Scientist: The target is a type II toxin-antitoxin system PemK/MazF family toxin from Xanthomonadales.

Target sequence: MGIDYHPELGEALWCDYSGIEPEMIKRRLAVVVVPKACQRYRLTTVIPLSTTAPEVLKPWHVKLERDPYPLGDAGEVWAKCDMLNVVSFDRLSGYHRRWNGKRKYEKMKVQPHELQQIRACILHGIGLHDMDRLTALVKGG

Starting minibinder: GEEEQRRLLERLVAALREERAEAEEAYREAAPKADPESPEVLRKAARLAAVEIALDIAKEDPELLLEIARALAERRRRS

Here is the predicted structure of the unmutated complex.
């Protein structure tokens, strides 16, 4: 199955995380965090959303103000920005409802300011050892 | 001051461009030799994506990039 188009930056899609650590078998809404120009052939880059608040708040956790899923009613939705993955379009599917016997697809998107928060928090989540040049350049006074 | 922060930002952007070039090379070397969806190839693609996001932030909100870099440096000193 899967999608057959490059999703937009900030679009949310259902993602099959089976076989991906640590969420071996679970379907989750995920947010696209790269523009189309940065996507590879039938690949995009996502981070997952969770309806479970983190037990310990970390710099890479973002609470969304609004659930991008129209039928969502969990009360809280959190982006886990340390779980950055490149995934195949085959893992992704959009939200749809039936109208006159046909599927009608509707895009789910996070708000622009939430997307900015998510992208900033991805940098917090990718670890200090991956950014040694950046941390070495920054000195107080 | 403002001049010192501007110079720091220029050095950070230059470092990020070097990181991007290295990540892109690692991805391009791995992708033709392996399944494009192998965990190793996808990890290299994710690394490249993360650096590209950092460069986008540098363009859109350079003061935010500086704030993030300082926070990362502080956490490294504590660990």
């Amino acid at each position: 199955m899967g999608i057959d188009y490059h999703p937009e930056l900030g679009e949310a899609l259902w993602c099959d995380y089976s076989g991906i650590e640590p969420e071996m078998i679970k379907r989750r809404l995920a947010v696209v965090v790269v523009p189309k120009a940065c996507q590879r052939y039938r690949l995009t880059t996502v981070i997952p959303l969770s309806t479970t608040a983190p037990e310990v708040l970390k710099p890479w956790h973002v609470k969304l103000e609004r659930d991008p899923y129209p039928l969502g009613d969990a009360g809280e939705v959190w982006a886990k920005c340390d779980m950055l993955n490149v995934v195949s379009f085959d893992r992704l599917s959009g939200y749809h409802r039936r109208w006159n016997g046909k599927r009608k697809y509707e895009k789910m998107k996070v708000q622009p300011h939430e997307l900015q928060q998510i992208r900033a928090c991805i940098l917090h989540g990718i670890g200090l050892h991956d950014m040694d040049r950046l941390t070495a350049l920054v000195k107080g006074g | 001051g403002e001049e010192e922060q501007r110079r720091l930002l220029e050095r950070l952007v230059a470092a990020l461009r070097e990181e991007r070039a290295e990540a892109e090379e690692a991805y391009r070397e791995a992708a033709p030799k392996a399944d494009p969806e192998s965990p190793e190839v996808l990890r290299k693609a994710a690394r490249l994506a993360a650096v590209e996001i950092a460069l986008d932030i540098a363009k859109e909100d350079p003061e935010l990039l500086l704030e993030i870099a300082r926070a990362l440096a502080e956490r490294r000193r504590r660990s």

Colleague: All the structures and binding effects here come from computation, not measurement.

Scientist: Binder Arg28 has no steady contact, and Ala49 packs against target Thr45. Does R28D/A49S leave predicted binding intact?

Colleague: Yes, and it improves it, making this the incumbent. Ser49 still packs on target Thr45 and adds a hydrogen bond, while Asp28 makes no steady contact. A small hydroxyl plausibly suits that polar strand residue, though neither substitution is tested alone.

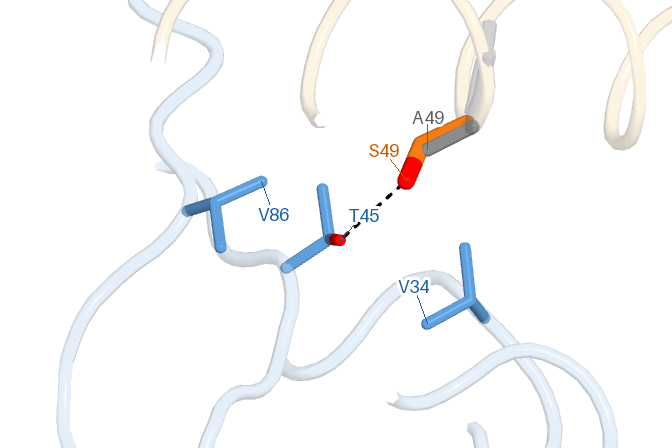
A49S near target Val34, Thr45 and Val86, with the old side chain gray, the new one orange and target residues blue. Here and below, any dashes link polar atoms that lie close in one sampled model; the text counts only contacts that most of the models share.

Scientist: Binder Leu48 grazes target Arg40, Leu72 packs on Leu128 and Met131, Arg75 hydrogen-bonds to the His124 backbone, and Arg76 pairs with Asp132. Tighter or looser after L48A/L72M/R75L/R76V?

Colleague: Looser, as modelled. Met72 reaches target Leu128, His129 and Val138, and Val76 meets Thr135 and Lys139, but both arginines' polar bonds disappear. The new packing may not repay that loss.

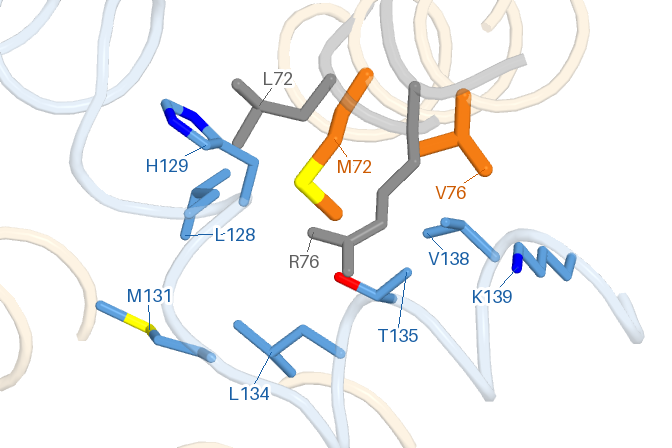
L72M and R76V with target Leu128, His129, Met131, Thr135, Val138 and Lys139.

Scientist: Binder Ile53 sits against target Val33, Val34, Arg119 and Ile122, and Asp56 forms a salt bridge with Arg119. Does I53M/D56Q do anything to binding?

Colleague: Yes, it is predicted to weaken it greatly. Met53 trades target Val34 for Leu123. Gln56 touches Pro35 and hydrogen-bonds to Arg119, but without a charge. Poorer fit in the pocket, the lost salt bridge, or both could be responsible.

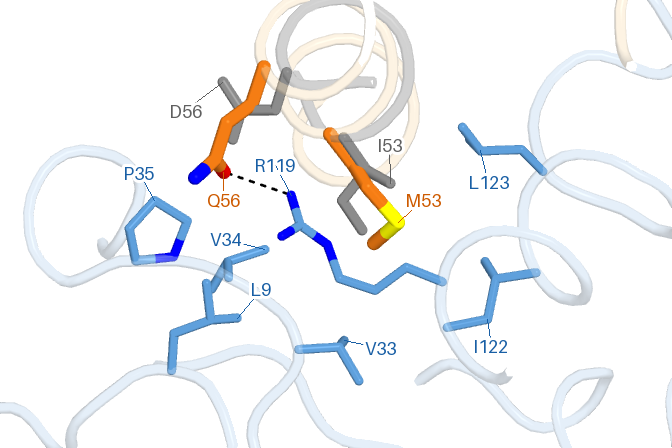
I53M and D56Q with target Val33, Val34, Pro35, Arg119, Ile122 and Leu123.

Scientist: Binder Ala45 rests on target Val86, and Arg75 bonds to the His124 backbone. Summarise the binding consequence of A45M/R75Y.

Colleague: Reduced binding is predicted. Met45 extends to target Gln39, Arg40, Leu43 and Thr44, but Tyr75 finds no steady partner, and binder Ile68 leaves His124. Losing that hold may outweigh the extra packing.

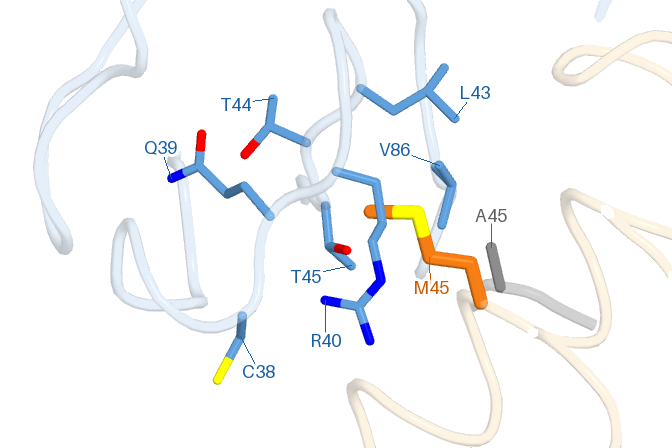
A45M with target Gln39, Arg40, Leu43, Thr44 and Val86.

Scientist: Leu8 and Arg11, in the binder's first helix, both lie against target Leu137. Is the L8T/R11H variant stronger or weaker than the incumbent?

Colleague: Neither, it is predicted to be about on par, so the incumbent stays. His11 keeps the contact, while Thr8 only brushes it. This edge of the interface seems tolerant.

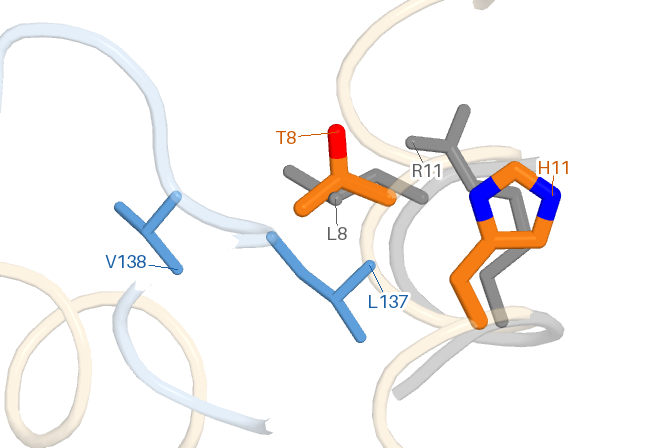
L8T and R11H with target Leu137 and Val138.

Scientist: Binder Leu12 packs on target Leu134 and Leu137, and Leu42 on Leu43 and Val86. Binder Arg47 and Arg76 pair with target Asp130 and Asp132, respectively. Is binding worse after L12S/L42K/R47H/R76A?

Colleague: Yes, it is expected to bind worse. Ser12 and Lys42 make only glancing contacts, His47 hydrogen-bonds to target Asp130 in place of the salt bridge, and Ala76 loses touch. Lysine probably suits the hydrophobic strand patch poorly, but the losses can't be separated.

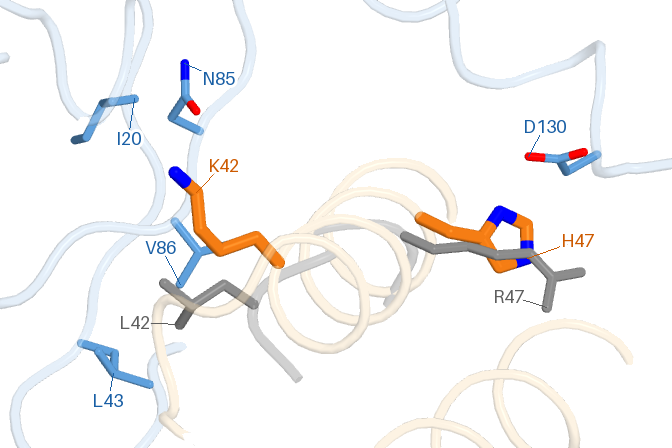
L42K and R47H with target Leu43, Val86 and Asp130.

Scientist: Binder Glu19, Arg47 and Arg76 form salt bridges with target Arg133, Asp130 and Asp132, in that order. Binder Ile57 packs on Arg119 and Leu123. Does E19M/R47D/I57L/R76S leave binding intact?

Colleague: Yes, essentially untouched in the prediction, and the incumbent stands. Met19 lies along target Leu128, His129, Asp130 and Arg133, Asp47 meets His129, Leu57 shifts to Ala120, and Ser76 makes little contact. New packing may offset the lost salt bridges, or they may contribute little.

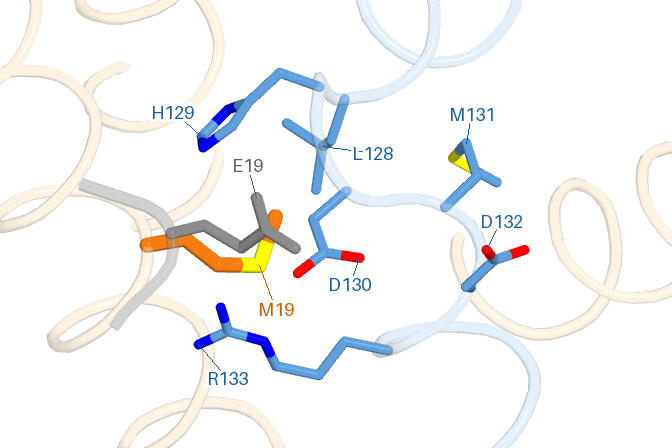
E19M with target Leu128, His129, Asp130 and Arg133.

Scientist: Binder Arg11 touches target Leu137, Glu19 pairs with Arg133, Asp61 skims Gln116, and Arg75 holds the His124 backbone. Tighter or looser after R11N/E19F/D61I/R75H?

Colleague: Looser, by prediction. Phe19 packs on target Arg133 and Leu134, and Ile61 on Gln116, but Asn11 scarcely reaches Leu137 and His75 has no steady contact. Leucine, tyrosine and histidine at binder position 75 all lose the backbone bond in weaker variants, suggesting that arginine's reach matters.

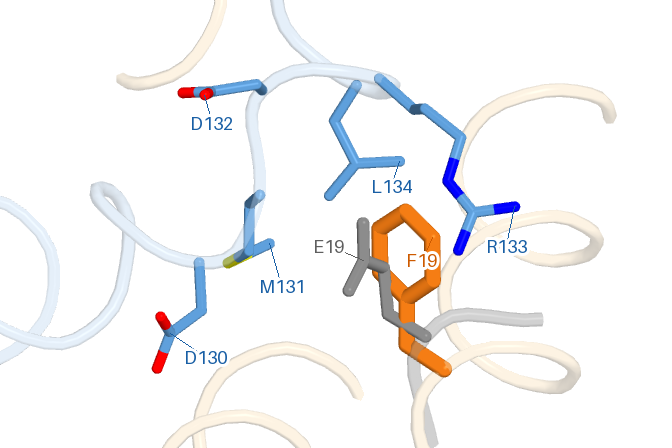
E19F with target Arg133 and Leu134.

Scientist: Binder Glu19 pairs with target Arg133, and Ile57 packs on Arg119 and Leu123. Binder Ile68 covers Ala120, Leu123 and His124, while Ala69 grazes Leu134 and Val138. Does E19M/I57L/I68V/A69V do anything to binding?

Colleague: Yes, it strengthens predicted binding and becomes the incumbent. Met19 spans target Leu128, His129, Asp130, Arg133 and Leu134, and binder Glu22 gains a hydrogen bond to His129. Leu57 sits on Arg119 and Ala120, Val68 keeps isoleucine's partners, and Val69 now packs on Leu134 and Val138. Fuller hydrophobic coverage probably helps. E19M and I57L also appear in a neutral variant, so the valines, or retaining binder Arg47 and Arg76, may make the difference.

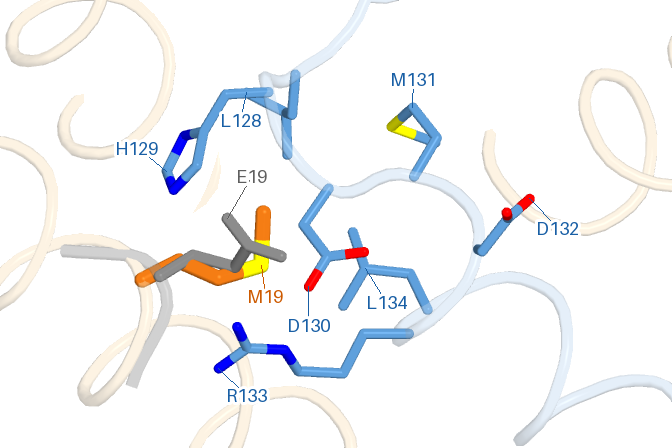
E19M with target Leu128, His129, Asp130, Arg133 and Leu134.

Scientist: Binder Ala46 brushes target Leu84 and Val86, Arg47 rests on His129, Leu57 on Arg119 and Ala120, and Val68 on Ala120, Leu123 and His124. Summarise the consequence of A46G/R47Q/L57K/V68L.

Colleague: Greatly reduced binding, as computed. Gly46 and Gln47 make only faint contacts, Lys57 lies on target Ala120 and Leu123, and Leu68 loses Ala120. Binder Glu60 loses its salt bridge to Arg119, and Leu64 its packing. Lysine may be unwelcome on this hydrophobic patch near an arginine, and glycine may destabilise the binder's helix.

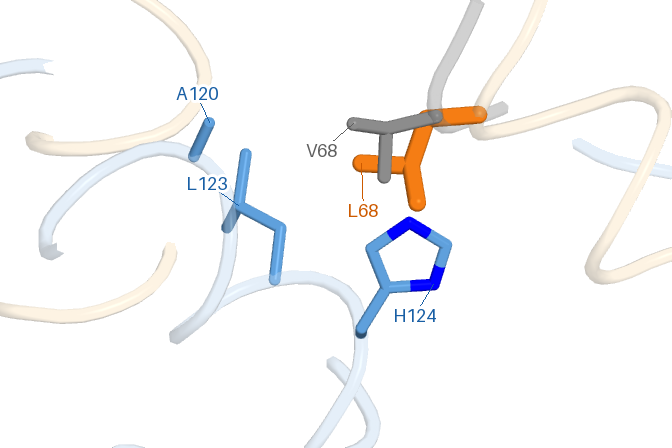
V68L with target Ala120, Leu123 and His124.

Scientist: Binder Glu22 bonds to target His129 and Arg133, Tyr27 packs on Arg40, Ile53 fills the pocket at Val33 and Val34, and Arg76 contacts Asp132 and Thr135. Is E22L/Y27F/I53T/R76L stronger or weaker than the incumbent?

Colleague: Much weaker, in the model. Thr53 keeps target Arg119 and Ile122 but loses both valines. Leu22 and Leu76 give up their polar bonds, while Phe27 stays on Arg40. Threonine is branched like isoleucine but smaller and polar, so an underfilled pocket is a likely contributor.

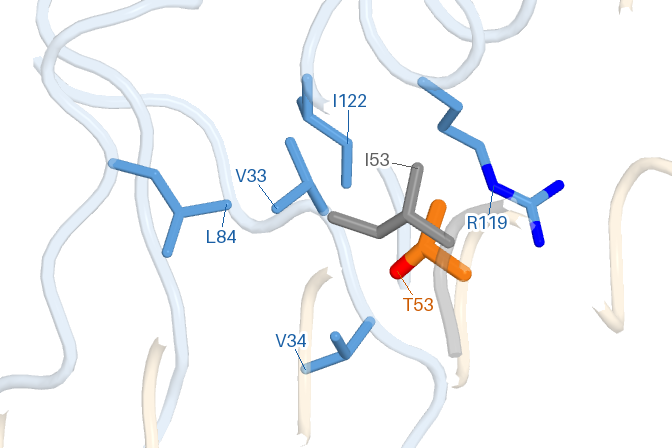
I53T with target Val33, Val34, Arg119 and Ile122.

Scientist: Binder Leu12 packs on target Leu134 and Leu137, Ala15 on Arg133, Asp56 pairs with Arg119, and Arg76 contacts Asp132 and Thr135. Is binding worse after L12S/A15V/D56E/R76S?

Colleague: No, it is predicted to bind about the same, so nothing carries forward. Ser12 and Ser76 hardly engage, but Val15 adds target Leu137, and Glu56 keeps the salt bridge while packing on Pro35 and Arg119. Binder Leu12 and Arg76 look replaceable, at least with these accompanying substitutions.

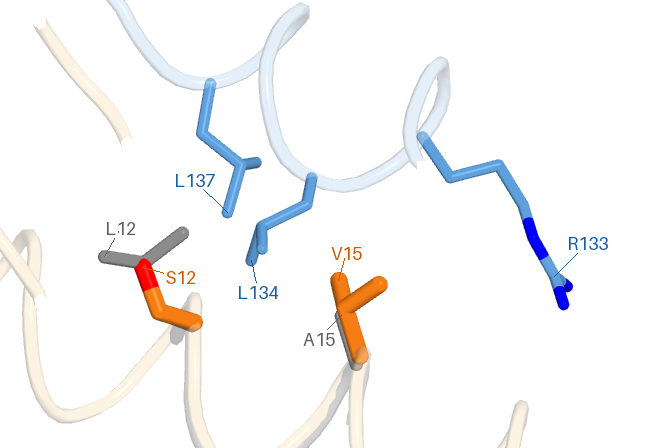
A15V and L12S with target Arg133, Leu134 and Leu137.

Scientist: In this incumbent, binder Ile53 still contacts target Val33, Val34, Arg119 and Ile122, and Asp56 still pairs with Arg119. Does I53M/D56Q leave binding intact here?

Colleague: No, it impairs predicted binding. Met53 loses both target valines and picks up Leu123, while Gln56 again replaces the salt bridge with a hydrogen bond. Since glutamate is tolerated at binder position 56, charge may matter there, though methionine's fit could equally be the problem.

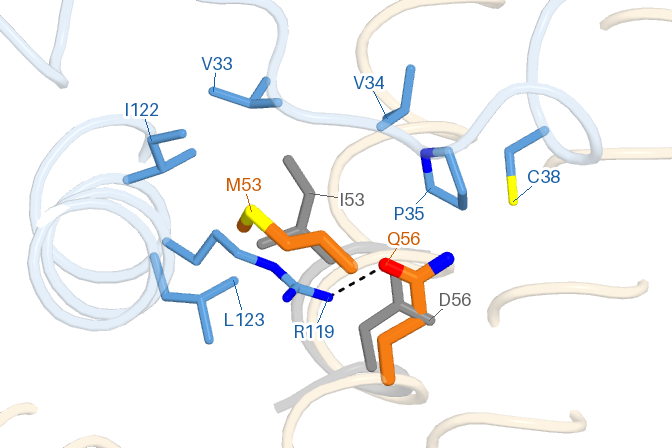
I53M and D56Q with target Val33, Val34, Pro35, Arg119, Ile122 and Leu123.

Scientist: Binder Met19 stretches from target Leu128 to Leu134, Asp28 has no steady contact, Ala50 skims the area around Ile126 and Gly127, and Leu57 packs on Arg119 and Ala120. Tighter or looser after M19E/D28R/A50V/L57I?

Colleague: Far looser, by prediction. Glu19 regains target Arg133 as a salt bridge partner and touches Met131, but lacks methionine's spread. Arg28 sits near the like-charged Arg40, Val50 presses on Gly127, and Ile57 returns to Leu123. Apart from A50V these are reversions, so undoing earlier gains may combine with crowding by valine.

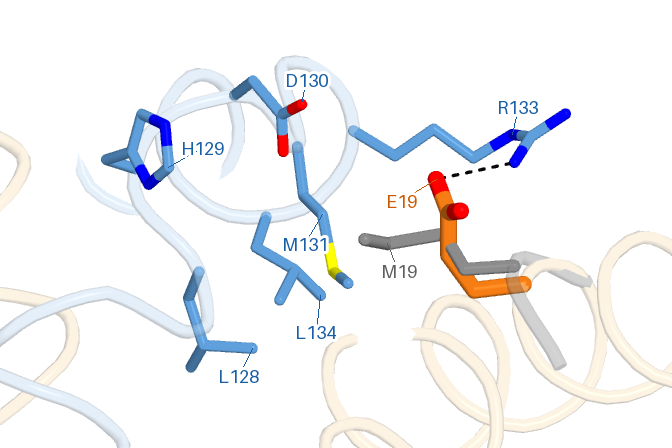
M19E with target Leu128, His129, Asp130, Met131, Arg133 and Leu134.

Scientist: Binder Glu24 and Leu48 each just graze target Arg40. Does E24P/L48F do anything to binding?

Colleague: Yes, the prediction is that it weakens it. Neither new residue has a steady contact, though binder Asp28 gains a salt bridge to target Arg40. The contacts don't explain the drop; proline might disturb the binder's first helix.

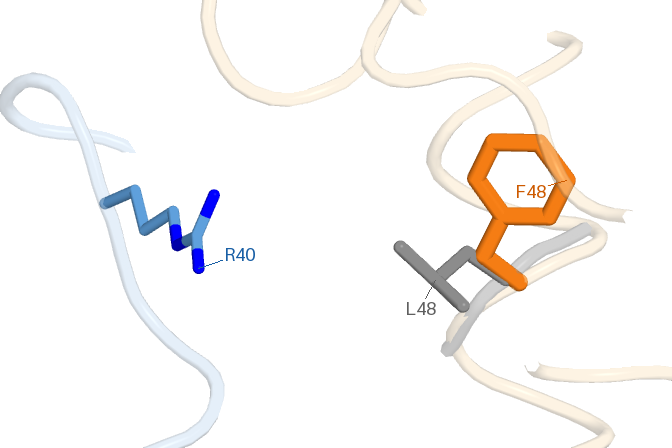
L48F with target Arg40.

Scientist: In the binder's loop, Pro36 brushes target Leu43 and Glu37 packs on it. Binder Arg47 rests on His129, and Ile53 occupies its pocket. Summarise the consequence of P36V/E37A/R47D/I53E.

Colleague: Sharply reduced binding is predicted, with no reliable bound arrangement to read contacts from. R47D also appears in a neutral variant, so I suspect the charge Glu53 would bury beside target Val33, Val34 and Ile122, though the loop substitutions may contribute.

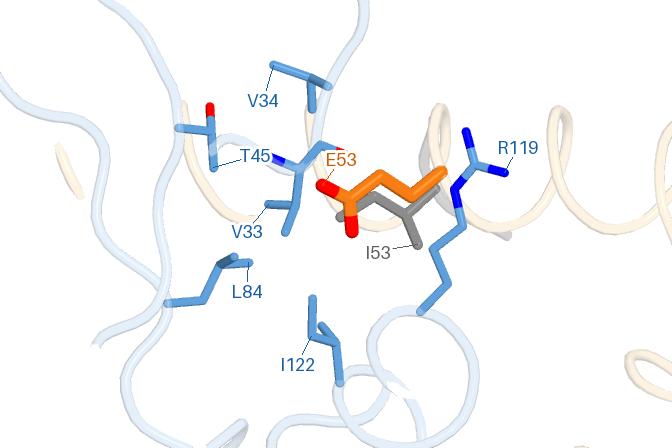
I53E, laid onto the earlier design's pose, with target Val33, Val34, Arg119 and Ile122.

Scientist: Which design comes out best overall?

Colleague: The one combining R28D/A49S with E19M/I57L/I68V/A69V. It is predicted to bind far better than the start, with a confidently modelled interface.

Its sequence: GEEEQRRLLERLVAALREMRAEAEEAYDEAAPKADPESPEVLRKAARLSAVEIALDLAKEDPELLLEVVRALAERRRRS

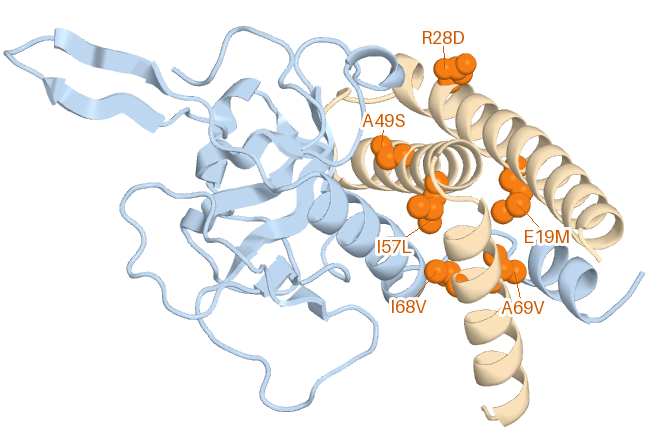
The final complex, with the target pale blue, the binder pale orange and side chains that differ from the start as orange spheres.

Scientist: So what does this target want from a binder?

Colleague: Substitutions always come in groups here, so this is inference. The predictions favor isoleucine at binder position 53, against target Val33, Val34 and Ile122, with acidic residues at 56 and 60 facing Arg119. They favor a small hydroxyl at 49 for target Thr45, leucine at 42 for Leu43 and Val86, and arginine at 75 for the His124 backbone. Along the target's C-terminal stretch, they favor hydrophobic binder residues: Met19, Leu57, Val68 and Val69. Binder positions 8, 11, 12, 47 and 76 seem more forgiving.

The predictions argue against methionine, threonine or glutamate at binder position 53, losing the charge at 56, and replacing Arg75. Lysine on the hydrophobic patches, extra bulk at 50, and glycine or proline within the binder's helices also appear only in variants expected to bind more weakly.